Editing a nanobody against a DUF6894 protein

The target is a DUF6894 domain-containing protein from Methylobacterium.

Target sequence: MPRFFGHMHTPAGIEVDRTGLEFPSFEAAYLAICQCIMEIMSEADVRKILPERCWFEITDAAGRCLMKVPFAEAVEQALRALRDAARR

Starting nanobody, numbered sequentially rather than by an antibody scheme: QVQLVESGGGSVQAGGSLRLSCAASGTTSRVRAYGWFRQAPGKEREGVAALRIALGVTYYADSVKGRFTVSLDNAKNTVYLQMNSLKPEDTALYYCAADTRFSFDLLDKEKYDYWGQGTQVTVSA

Here is the predicted structure of the unmutated complex.
């Protein structure tokens, strides 16, 4: 399985992912990153997190940046998914 | 202040099974994930298995997938590592760790705030 790294960028600096995790696909890694963001944002007020100032950088094993995932976009995407589920 | 105490280590023949336990105490309400790590002599400590408490999502190192299972008894604040089909290569000092930061890579030892003292697992051929 391919290995992906998630580096978290904040105003305080970068929390580097040193080992990475294996996923069957990039999409699976992306969804796991979004789940992580949603957990972080569930305590955003307590932790004083500014979602406009934070993002994950997803890389492959060679260190090539595959995507940047802003916290604000992940939150909006999750809210849209919840609205769609509620209509069904 | 989270305290972690591992137990359940021992000696077993290859192909055998062991179940490790890690009792967590203190401010456990702040814990977001538990991890199991191991360190063989002369090697770096490596991630083995981890459990993200929200939704119960689990992660495994390639070397243990299909053989090891991490689980959590929330009522007892106890995390377990069921180790099946043990190999001599699994011989190591096994550590429990707790993450109070919402870290993505739960097999990365640098993401953990609290550690136990370890329990020895020895697998003979």
């Amino acid at each position: 399985m391919p290995r992906f790294f998630g580096h978290m960028h904040t105003p305080a600096g970068i929390e580097v992912d040193r080992t990475g995790l294996e996923f069957p696909s990039f999409e699976a890694a992306y969804l796991a990153i979004c789940q992580c963001i949603m957990e972080i944002m569930s305590e955003a007020d307590v932790r004083k997190i500014l979602p406009e100032r934070c993002w994950f950088e997803i890389t492959d094993a060679a260190g090539r940046c595959l995507m940047k995932v802003p916290f604000a976009e992940a939150v909006e995407q999750a809210l849209r998914a919840l609205r769609d589920a509620a209509r069904r | 202040q989270v305290q972690l105490v591992e137990s359940g280590g021992g000696s077993v023949q290859a192909g055998g099974s062991l179940r490790l336990s890690c009792a967590a105490s203190g401010t456990t309400s702040r814990v977001r994930a538990y991890g199991w790590f191991r360190q063989a002599p002369g090697k770096e400590r490596e991630g083995v298995a981890a459990l993200r408490i929200a939704l119960g999502v689990t992660y495994y190192a390639d070397s243990v997938k299909g053989r090891f299972t991490v689980s959590l008894d929330n009522a007892k604040n106890t995390v377990y590592l069921q180790m099946n089909s043990l190999k001599p290569e699994d011989t190591a000092l096994y550590y429990c760790a707790a993450d109070t930061r919402f870290s993505f890579d739960l097999l990365d030892k640098e993401k953990y705030d609290y550690w136990g003292q370890g329990t020895q697992v020895t697998v003979s051929a």

All structures and binding outcomes here are computer predictions, not measurements.

1. The first round pairs Arg52Leu with Val57Thr, both in the binder's CDR2 loop. Arg52 lies against target Glu39 and forms a salt bridge with it, while Val57 only grazes target Gln35. What the pair produces is far weaker predicted binding, so the starting design remains the parent, the best design so far. The variant cannot be placed on the target with confidence. Leucine's inability to pair with a carboxylate is a plausible cause, though this round does not separate the edits.

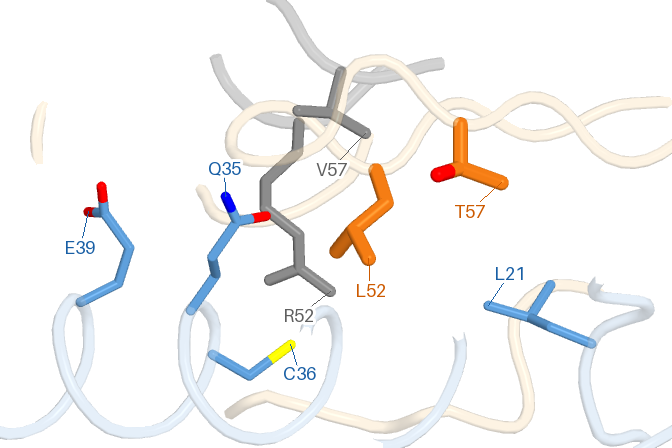
Arg52Leu and Val57Thr, with old side chains in gray, new ones in orange, and target Leu21, Gln35, Cys36 and Glu39 in blue. Only one of the repeated predictions is pictured each time, with dashes for its possible hydrogen bonds; the description keeps to bonds found in a majority of the models.

2. Phe102Trp and Asp108Lys both change CDR3. Phe102 rests on target Glu39, Ile40, Glu43 and Arg47, while Asp108 touches target Arg18 and Thr19 and hydrogen-bonds to the Arg18 backbone. In silico, these edits should lower affinity sharply, and both are dropped. No reliable complex emerges. Tryptophan may be too bulky against the target helix, or lysine's positive charge may be unwelcome beside Arg18.

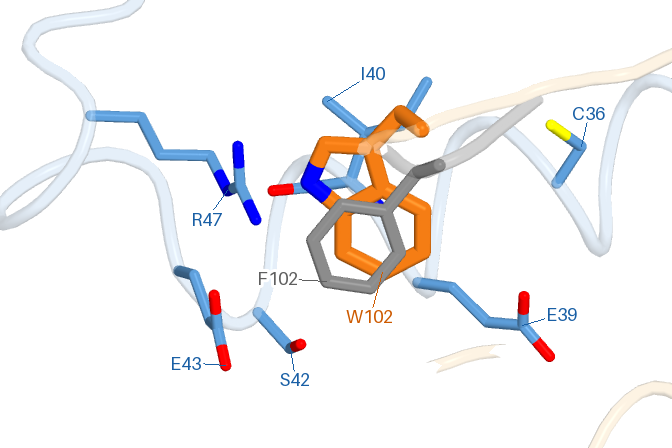
Phe102Trp laid onto the parent's pose, near target Glu39, Ile40, Glu43 and Arg47.

3. Val57Thr now comes with Phe102Val, changing the light touch on target Gln35 and the aromatic ring that reaches from target Glu39 to Arg47. The variant's predicted affinity is much higher than the parent's, and it becomes the new parent with both edits. Thr57 makes no lasting contact, and Val102 keeps only Glu39 and Ile40. Binder Arg52 and Ala54 stop pressing on Glu39, although the Arg52 salt bridge survives. A smaller residue at 102 may seat CDR3 more comfortably, but the credit belongs to the pair.

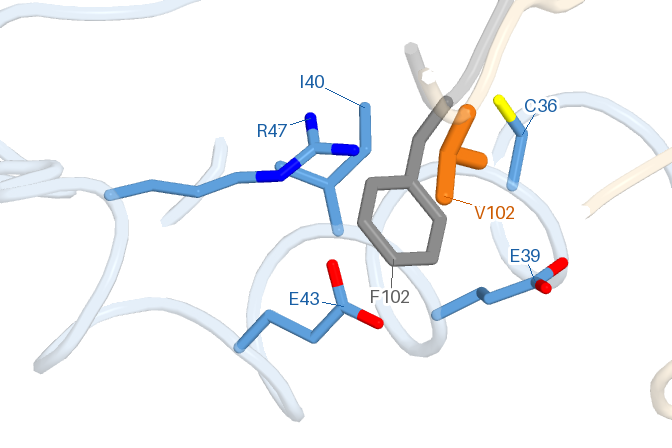
Phe102Val beside target Cys36, Glu39, Ile40, Glu43 and Arg47.

4. Next come Phe104His and Asp105Tyr in CDR3. Phe104 sits in a hydrophobic pocket formed by target Gly6, Leu21, Phe23, Ala32, Ile33 and Phe56. Asp105 lies against target Asp17, Gly20 and Leu21, with hydrogen bonds to Thr19 and the Gly20 backbone. Modeling suggests that the pair greatly loosens binding, so the parent stays. The variant's position is too uncertain to read contacts from. Histidine is probably too polar for the pocket, and tyrosine may not fit where aspartate does.

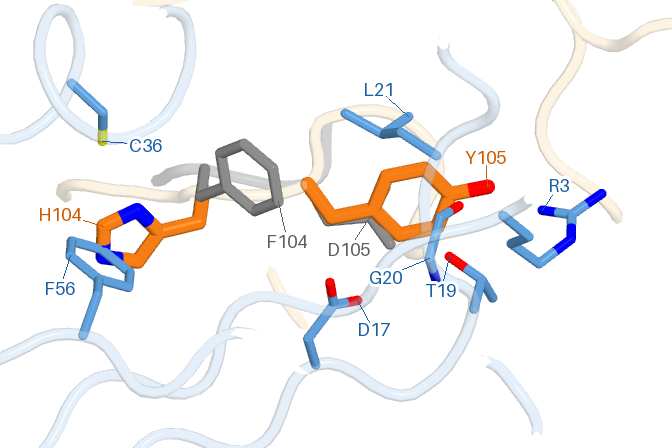
Phe104His and Asp105Tyr laid onto the parent's pose, near target Asp17, Thr19, Gly20, Leu21 and Phe56.

5. Arg52Leu is tried alone, replacing the CDR2 arginine that forms a salt bridge with target Glu39. Its predicted effect on binding is strongly unfavorable, and arginine is kept. Again there is no dependable bound structure, but this time the loss traces to a single edit. A short, neutral side chain seems a poor substitute for a long, positive one beside this acidic stretch of helix.

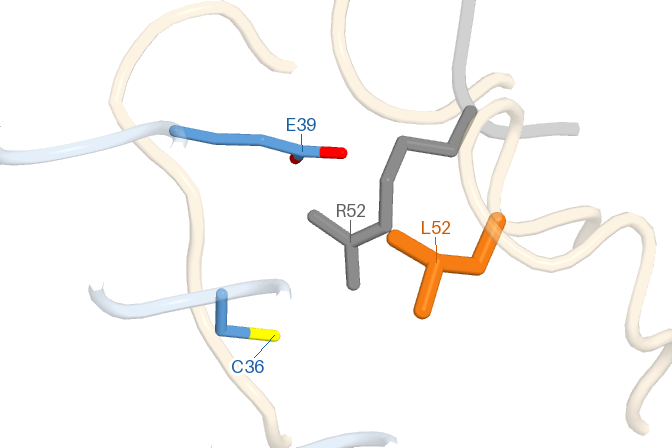
Arg52Leu beside target Cys36 and Glu39.

6. This round combines Arg32Lys in CDR1 with Arg52Leu. In the parent, these arginines form salt bridges with target Glu43 and Glu39, respectively. The combination produces much weaker computed binding and is set aside. The model finds no convincing placement. Since Arg52Leu is damaging by itself, we learn only that lysine at 32 does not rescue it.

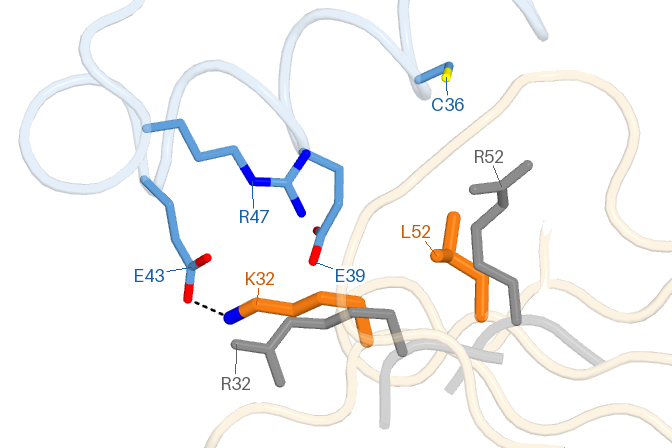
Arg32Lys and Arg52Leu with target Cys36, Glu39, Glu43 and Arg47.

7. Asp105Ser changes a CDR3 residue that hydrogen-bonds to target Thr19 and Gly20 but also sits near the like charge of target Asp17. In silico, the edit should lower affinity substantially, so aspartate stays. Ser105 hydrogen-bonds to Asp17 and the Gly20 backbone while letting go of Thr19 and Leu21. Elsewhere, CDR3 gains contacts with target Cys36 and Arg47, but binder Phe104 loses target Ala32 and Phe56, and binder Asp108 no longer leans on target Arg18. Removing an apparent repulsion may come at the price of shifting the loop.

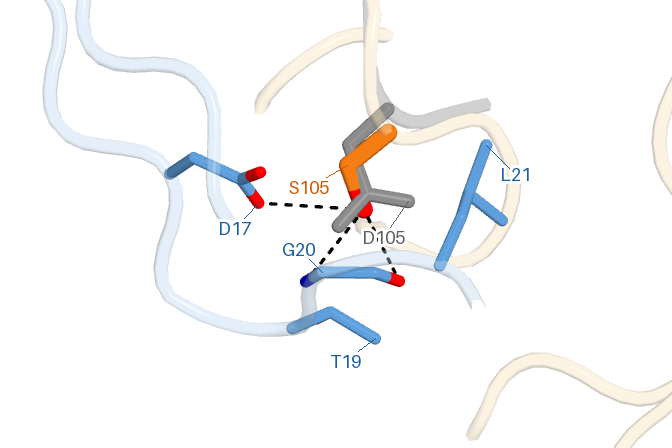
Asp105Ser with target Asp17, Thr19, Gly20 and Leu21.

8. Asp99Arg reverses the charge of a CDR3 residue that has no persistent contact with the target. The variant's affinity, as predicted, is far lower than the parent's, and the edit is discarded. Arg99 makes no stable contact either. Binder Arg52 gains packing against target Glu39, while binder Asp105 loses its hold on target Gly20 and Leu21. Direct contacts do not explain the result, but Asp99 may help set the loop's shape.

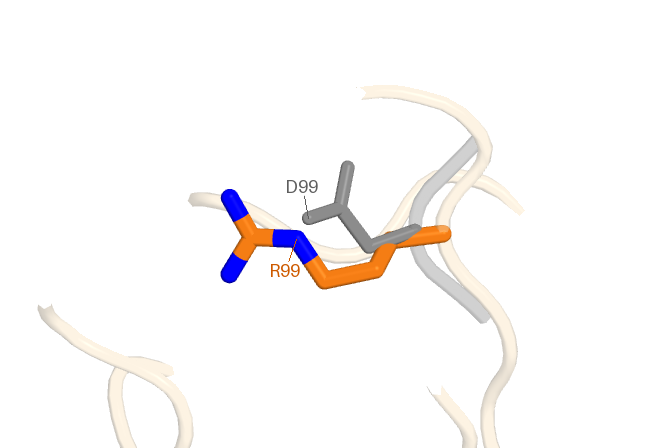
Asp99Arg, with no target residue close enough to be drawn.

9. Val102Ala trims the CDR3 side chain that touches target Glu39 and Ile40. The modeled complex suggests that this tightens binding, and the variant becomes the parent. Ala102 touches only Glu39, but CDR1 engages differently: binder Arg30 gains a salt bridge to target Glu43, and binder Arg32 lies on Glu39 and hydrogen-bonds to target Ser42. Meanwhile, binder Phe104 loses target Leu21, and binder Asp105 loses its hydrogen bonds to target Thr19 and Gly20. The small methyl group perhaps lets CDR1 settle against the helix, outweighing those losses.

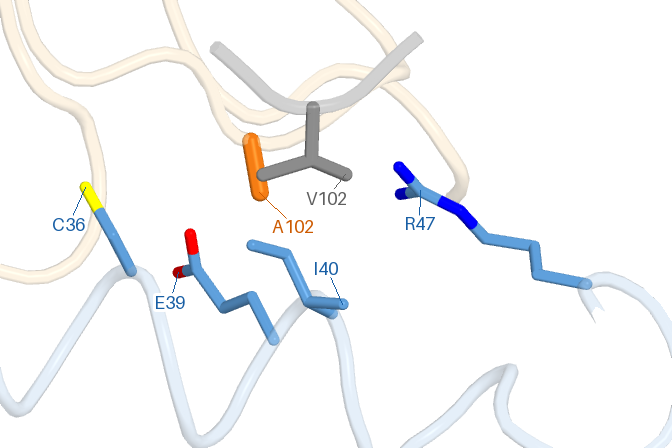
Val102Ala beside target Cys36, Glu39, Ile40 and Arg47.

10. Leu55Phe in CDR2 is paired with Asp105His in CDR3. Leu55 rests on target Ala32 and Gln35, and Asp105 now lies against target Asp17. The computed effect on binding is very unfavorable, and neither edit is kept. With no trustworthy pose to inspect, one can only suppose that either ring, or both, crowds the interface.

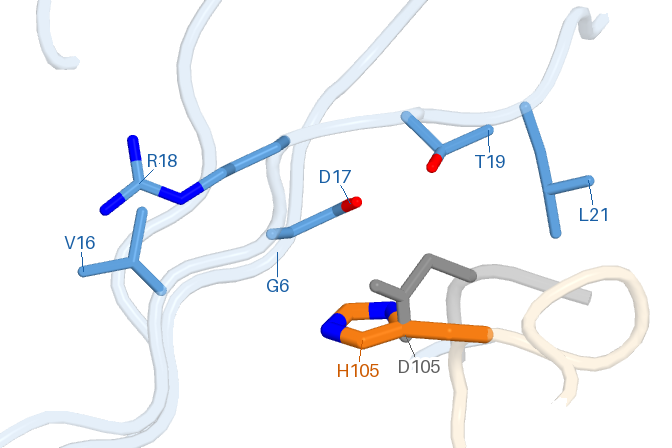
Asp105His near target Val16, Asp17, Arg18, Thr19 and Leu21.

11. Phe104Trp enlarges the CDR3 ring that now nestles among target Phe5, Gly6, Phe23, Ala32, Ile33 and Cys36. What it produces is far weaker predicted binding, so phenylalanine remains. The model cannot settle on a bound arrangement. Tryptophan is also aromatic and largely hydrophobic, which suggests that the pocket is selective about size and shape, and may also lack a partner for the indole NH.

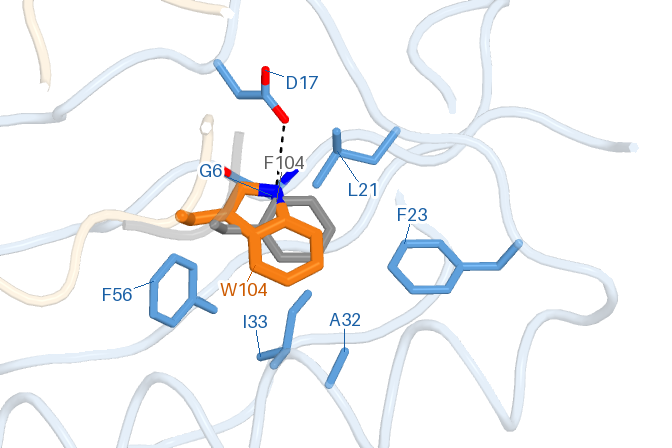
Phe104Trp among target Gly6, Leu21, Phe23, Ala32, Ile33 and Phe56.

12. Arg32Lys returns, this time with Leu106Ser in CDR3. Arg32 contacts target Glu39 and hydrogen-bonds to Ser42, while Leu106 just brushes target Leu21. In silico, the pair should lower affinity markedly, leaving the parent in place. Lys32 trades arginine's contacts for a salt bridge with target Glu43, and Ser106 still skims Leu21. Binder Arg52 regains its salt bridge and Asp105 its hydrogen bonds, but CDR2 loses packing against target Ala32 and Gln35. That close fit may matter more than the recovered polar contacts, though either edit could be responsible.

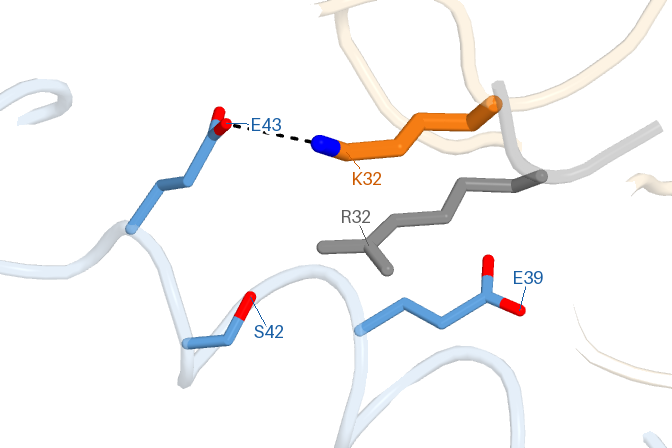
Arg32Lys with target Glu39, Ser42 and Glu43.

13. Ala102Ile puts a larger, branched side chain where alanine touches target Glu39. The variant's expected affinity is lower than the parent's, so alanine is retained. Ile102 reaches target Ile40 and Arg47 as well as Glu39, and several earlier contacts return, including binder Arg52's salt bridge. However, binder Arg30 loses target Glu43, and binder Arg32 loses target Glu39 and Ser42. This mirrors round 9 and supports the idea that bulk at 102 costs CDR1 its grip.

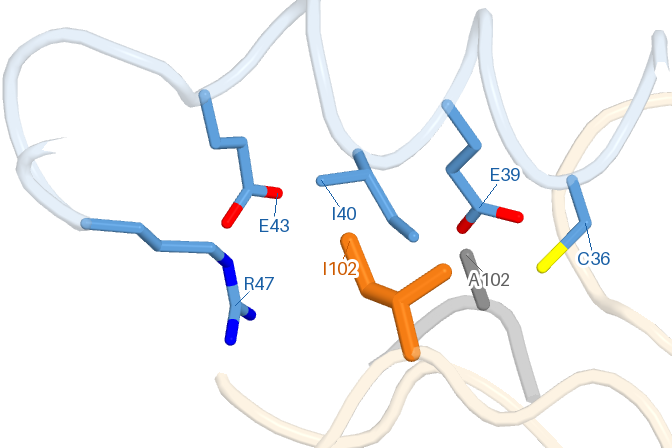
Ala102Ile beside target Cys36, Glu39, Ile40, Glu43 and Arg47.

14. Phe104Tyr adds a hydroxyl to the ring in the target's hydrophobic pocket, and Leu107Phe enlarges a CDR3 residue lying on target Leu21. Modeling suggests that together they loosen binding severely, and the parent is unchanged. No clear pose is available. Burying a hydroxyl without a partner would be costly, in keeping with a pocket that prefers phenylalanine, but the ring at 107 could also interfere.

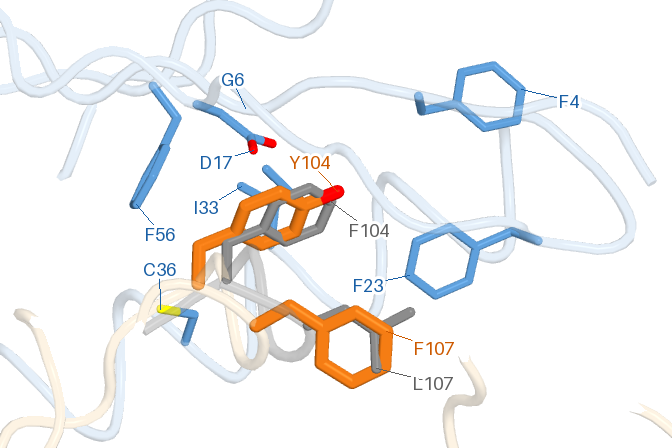
Phe104Tyr and Leu107Phe with target Phe4, Gly6, Phe23, Ile33, Cys36 and Phe56.

15. Asp105Trp and Leu107Ser replace the CDR3 residues that touch target Asp17 and Leu21, respectively. Their predicted effect on binding is heavily unfavorable, so neither goes forward. The new contacts are unknown because the placement is unreliable. Tryptophan may overfill the space beside the target loop, while serine offers little hydrophobic surface to Leu21.

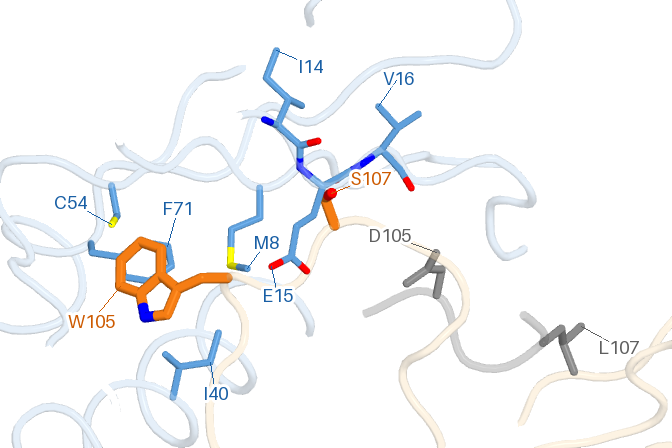
Asp105Trp and Leu107Ser laid onto the parent's pose, with target Met8, Ile14, Glu15, Val16 and Ile40.

16. Thr100Gly and Arg101Pro alter neighboring CDR3 residues. Thr100 makes glancing contact with target Glu43, and Arg101 has a backbone hydrogen bond to target Arg47. The result is much weaker modeled binding, and the parent stands. No well-defined complex is predicted. Glycine adds flexibility, whereas proline restricts the backbone and removes its NH, so either could distort the loop.

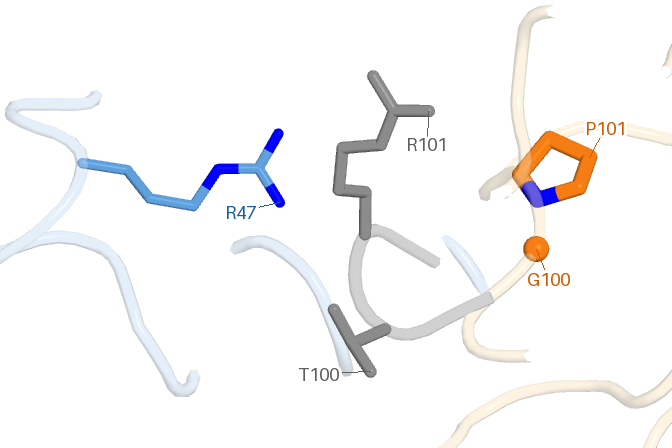
Thr100Gly and Arg101Pro laid onto the parent's pose, beside target Arg47.

17. Ser103Tyr and Asp105Tyr place aromatic rings on both sides of binder Phe104. Ser103 hardly reaches target Cys36, and Asp105 lies against target Asp17. In silico, the edits should lower affinity greatly, and both are rejected. The bound geometry is again uncertain. Such large neighbors could keep Phe104 out of its pocket, although their separate effects are unknown.

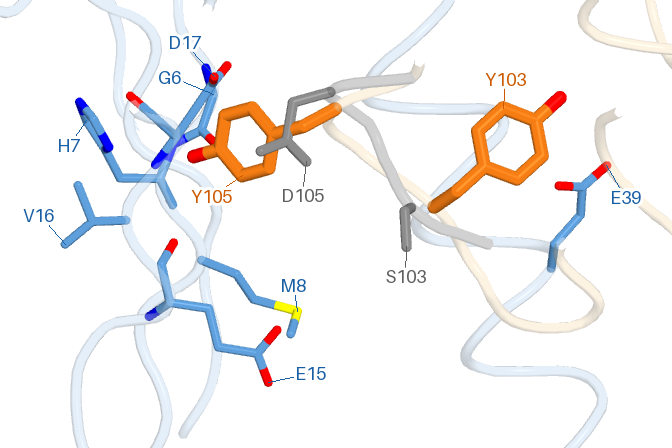
Ser103Tyr and Asp105Tyr laid onto the parent's pose, near target Gly6, His7, Met8, Asp17 and Glu39.

The best design overall is the parent from round 9, which differs from the start by Val57Thr and Phe102Ala. It is predicted to bind far better than the starting nanobody, and its interface is modeled with confidence.

Final sequence: QVQLVESGGGSVQAGGSLRLSCAASGTTSRVRAYGWFRQAPGKEREGVAALRIALGTTYYADSVKGRFTVSLDNAKNTVYLQMNSLKPEDTALYYCAADTRASFDLLDKEKYDYWGQGTQVTVSA

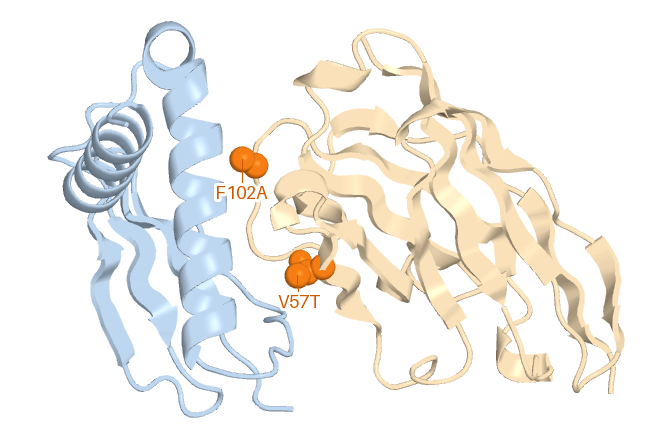
The whole final complex, with the target in pale blue, the binder in pale orange, and the Val57Thr and Phe102Ala side chains as orange spheres.

For this target, the predictions favor a phenylalanine at binder position 104, seated in the pocket around target Phe23, Ala32, Ile33 and Cys36. Tryptophan fares badly there alone, as do histidine and tyrosine in paired edits. At binder position 102 they favor a small side chain, with alanine ahead of valine and isoleucine even though it touches less of the target. Aspartate is preferred at binder position 105 despite nearby target Asp17, and over arginine at 99 despite making no steady contact.

Facing the target helix that bears Glu39 and Glu43, the favored design has arginines at 30, 32 and 52. Only Arg52 is tested alone, and it ends up against target Ala32 rather than bridging to Glu39. Binder Leu55 also rests on that helix, while binder Tyr59 and Leu107 cover target Leu21, though their individual worth, like that of Thr57, is not established. The predictions argue against adding bulk from 102 to 105, against disturbing the CDR3 backbone, and against judging an edit only by the contacts it gains for itself.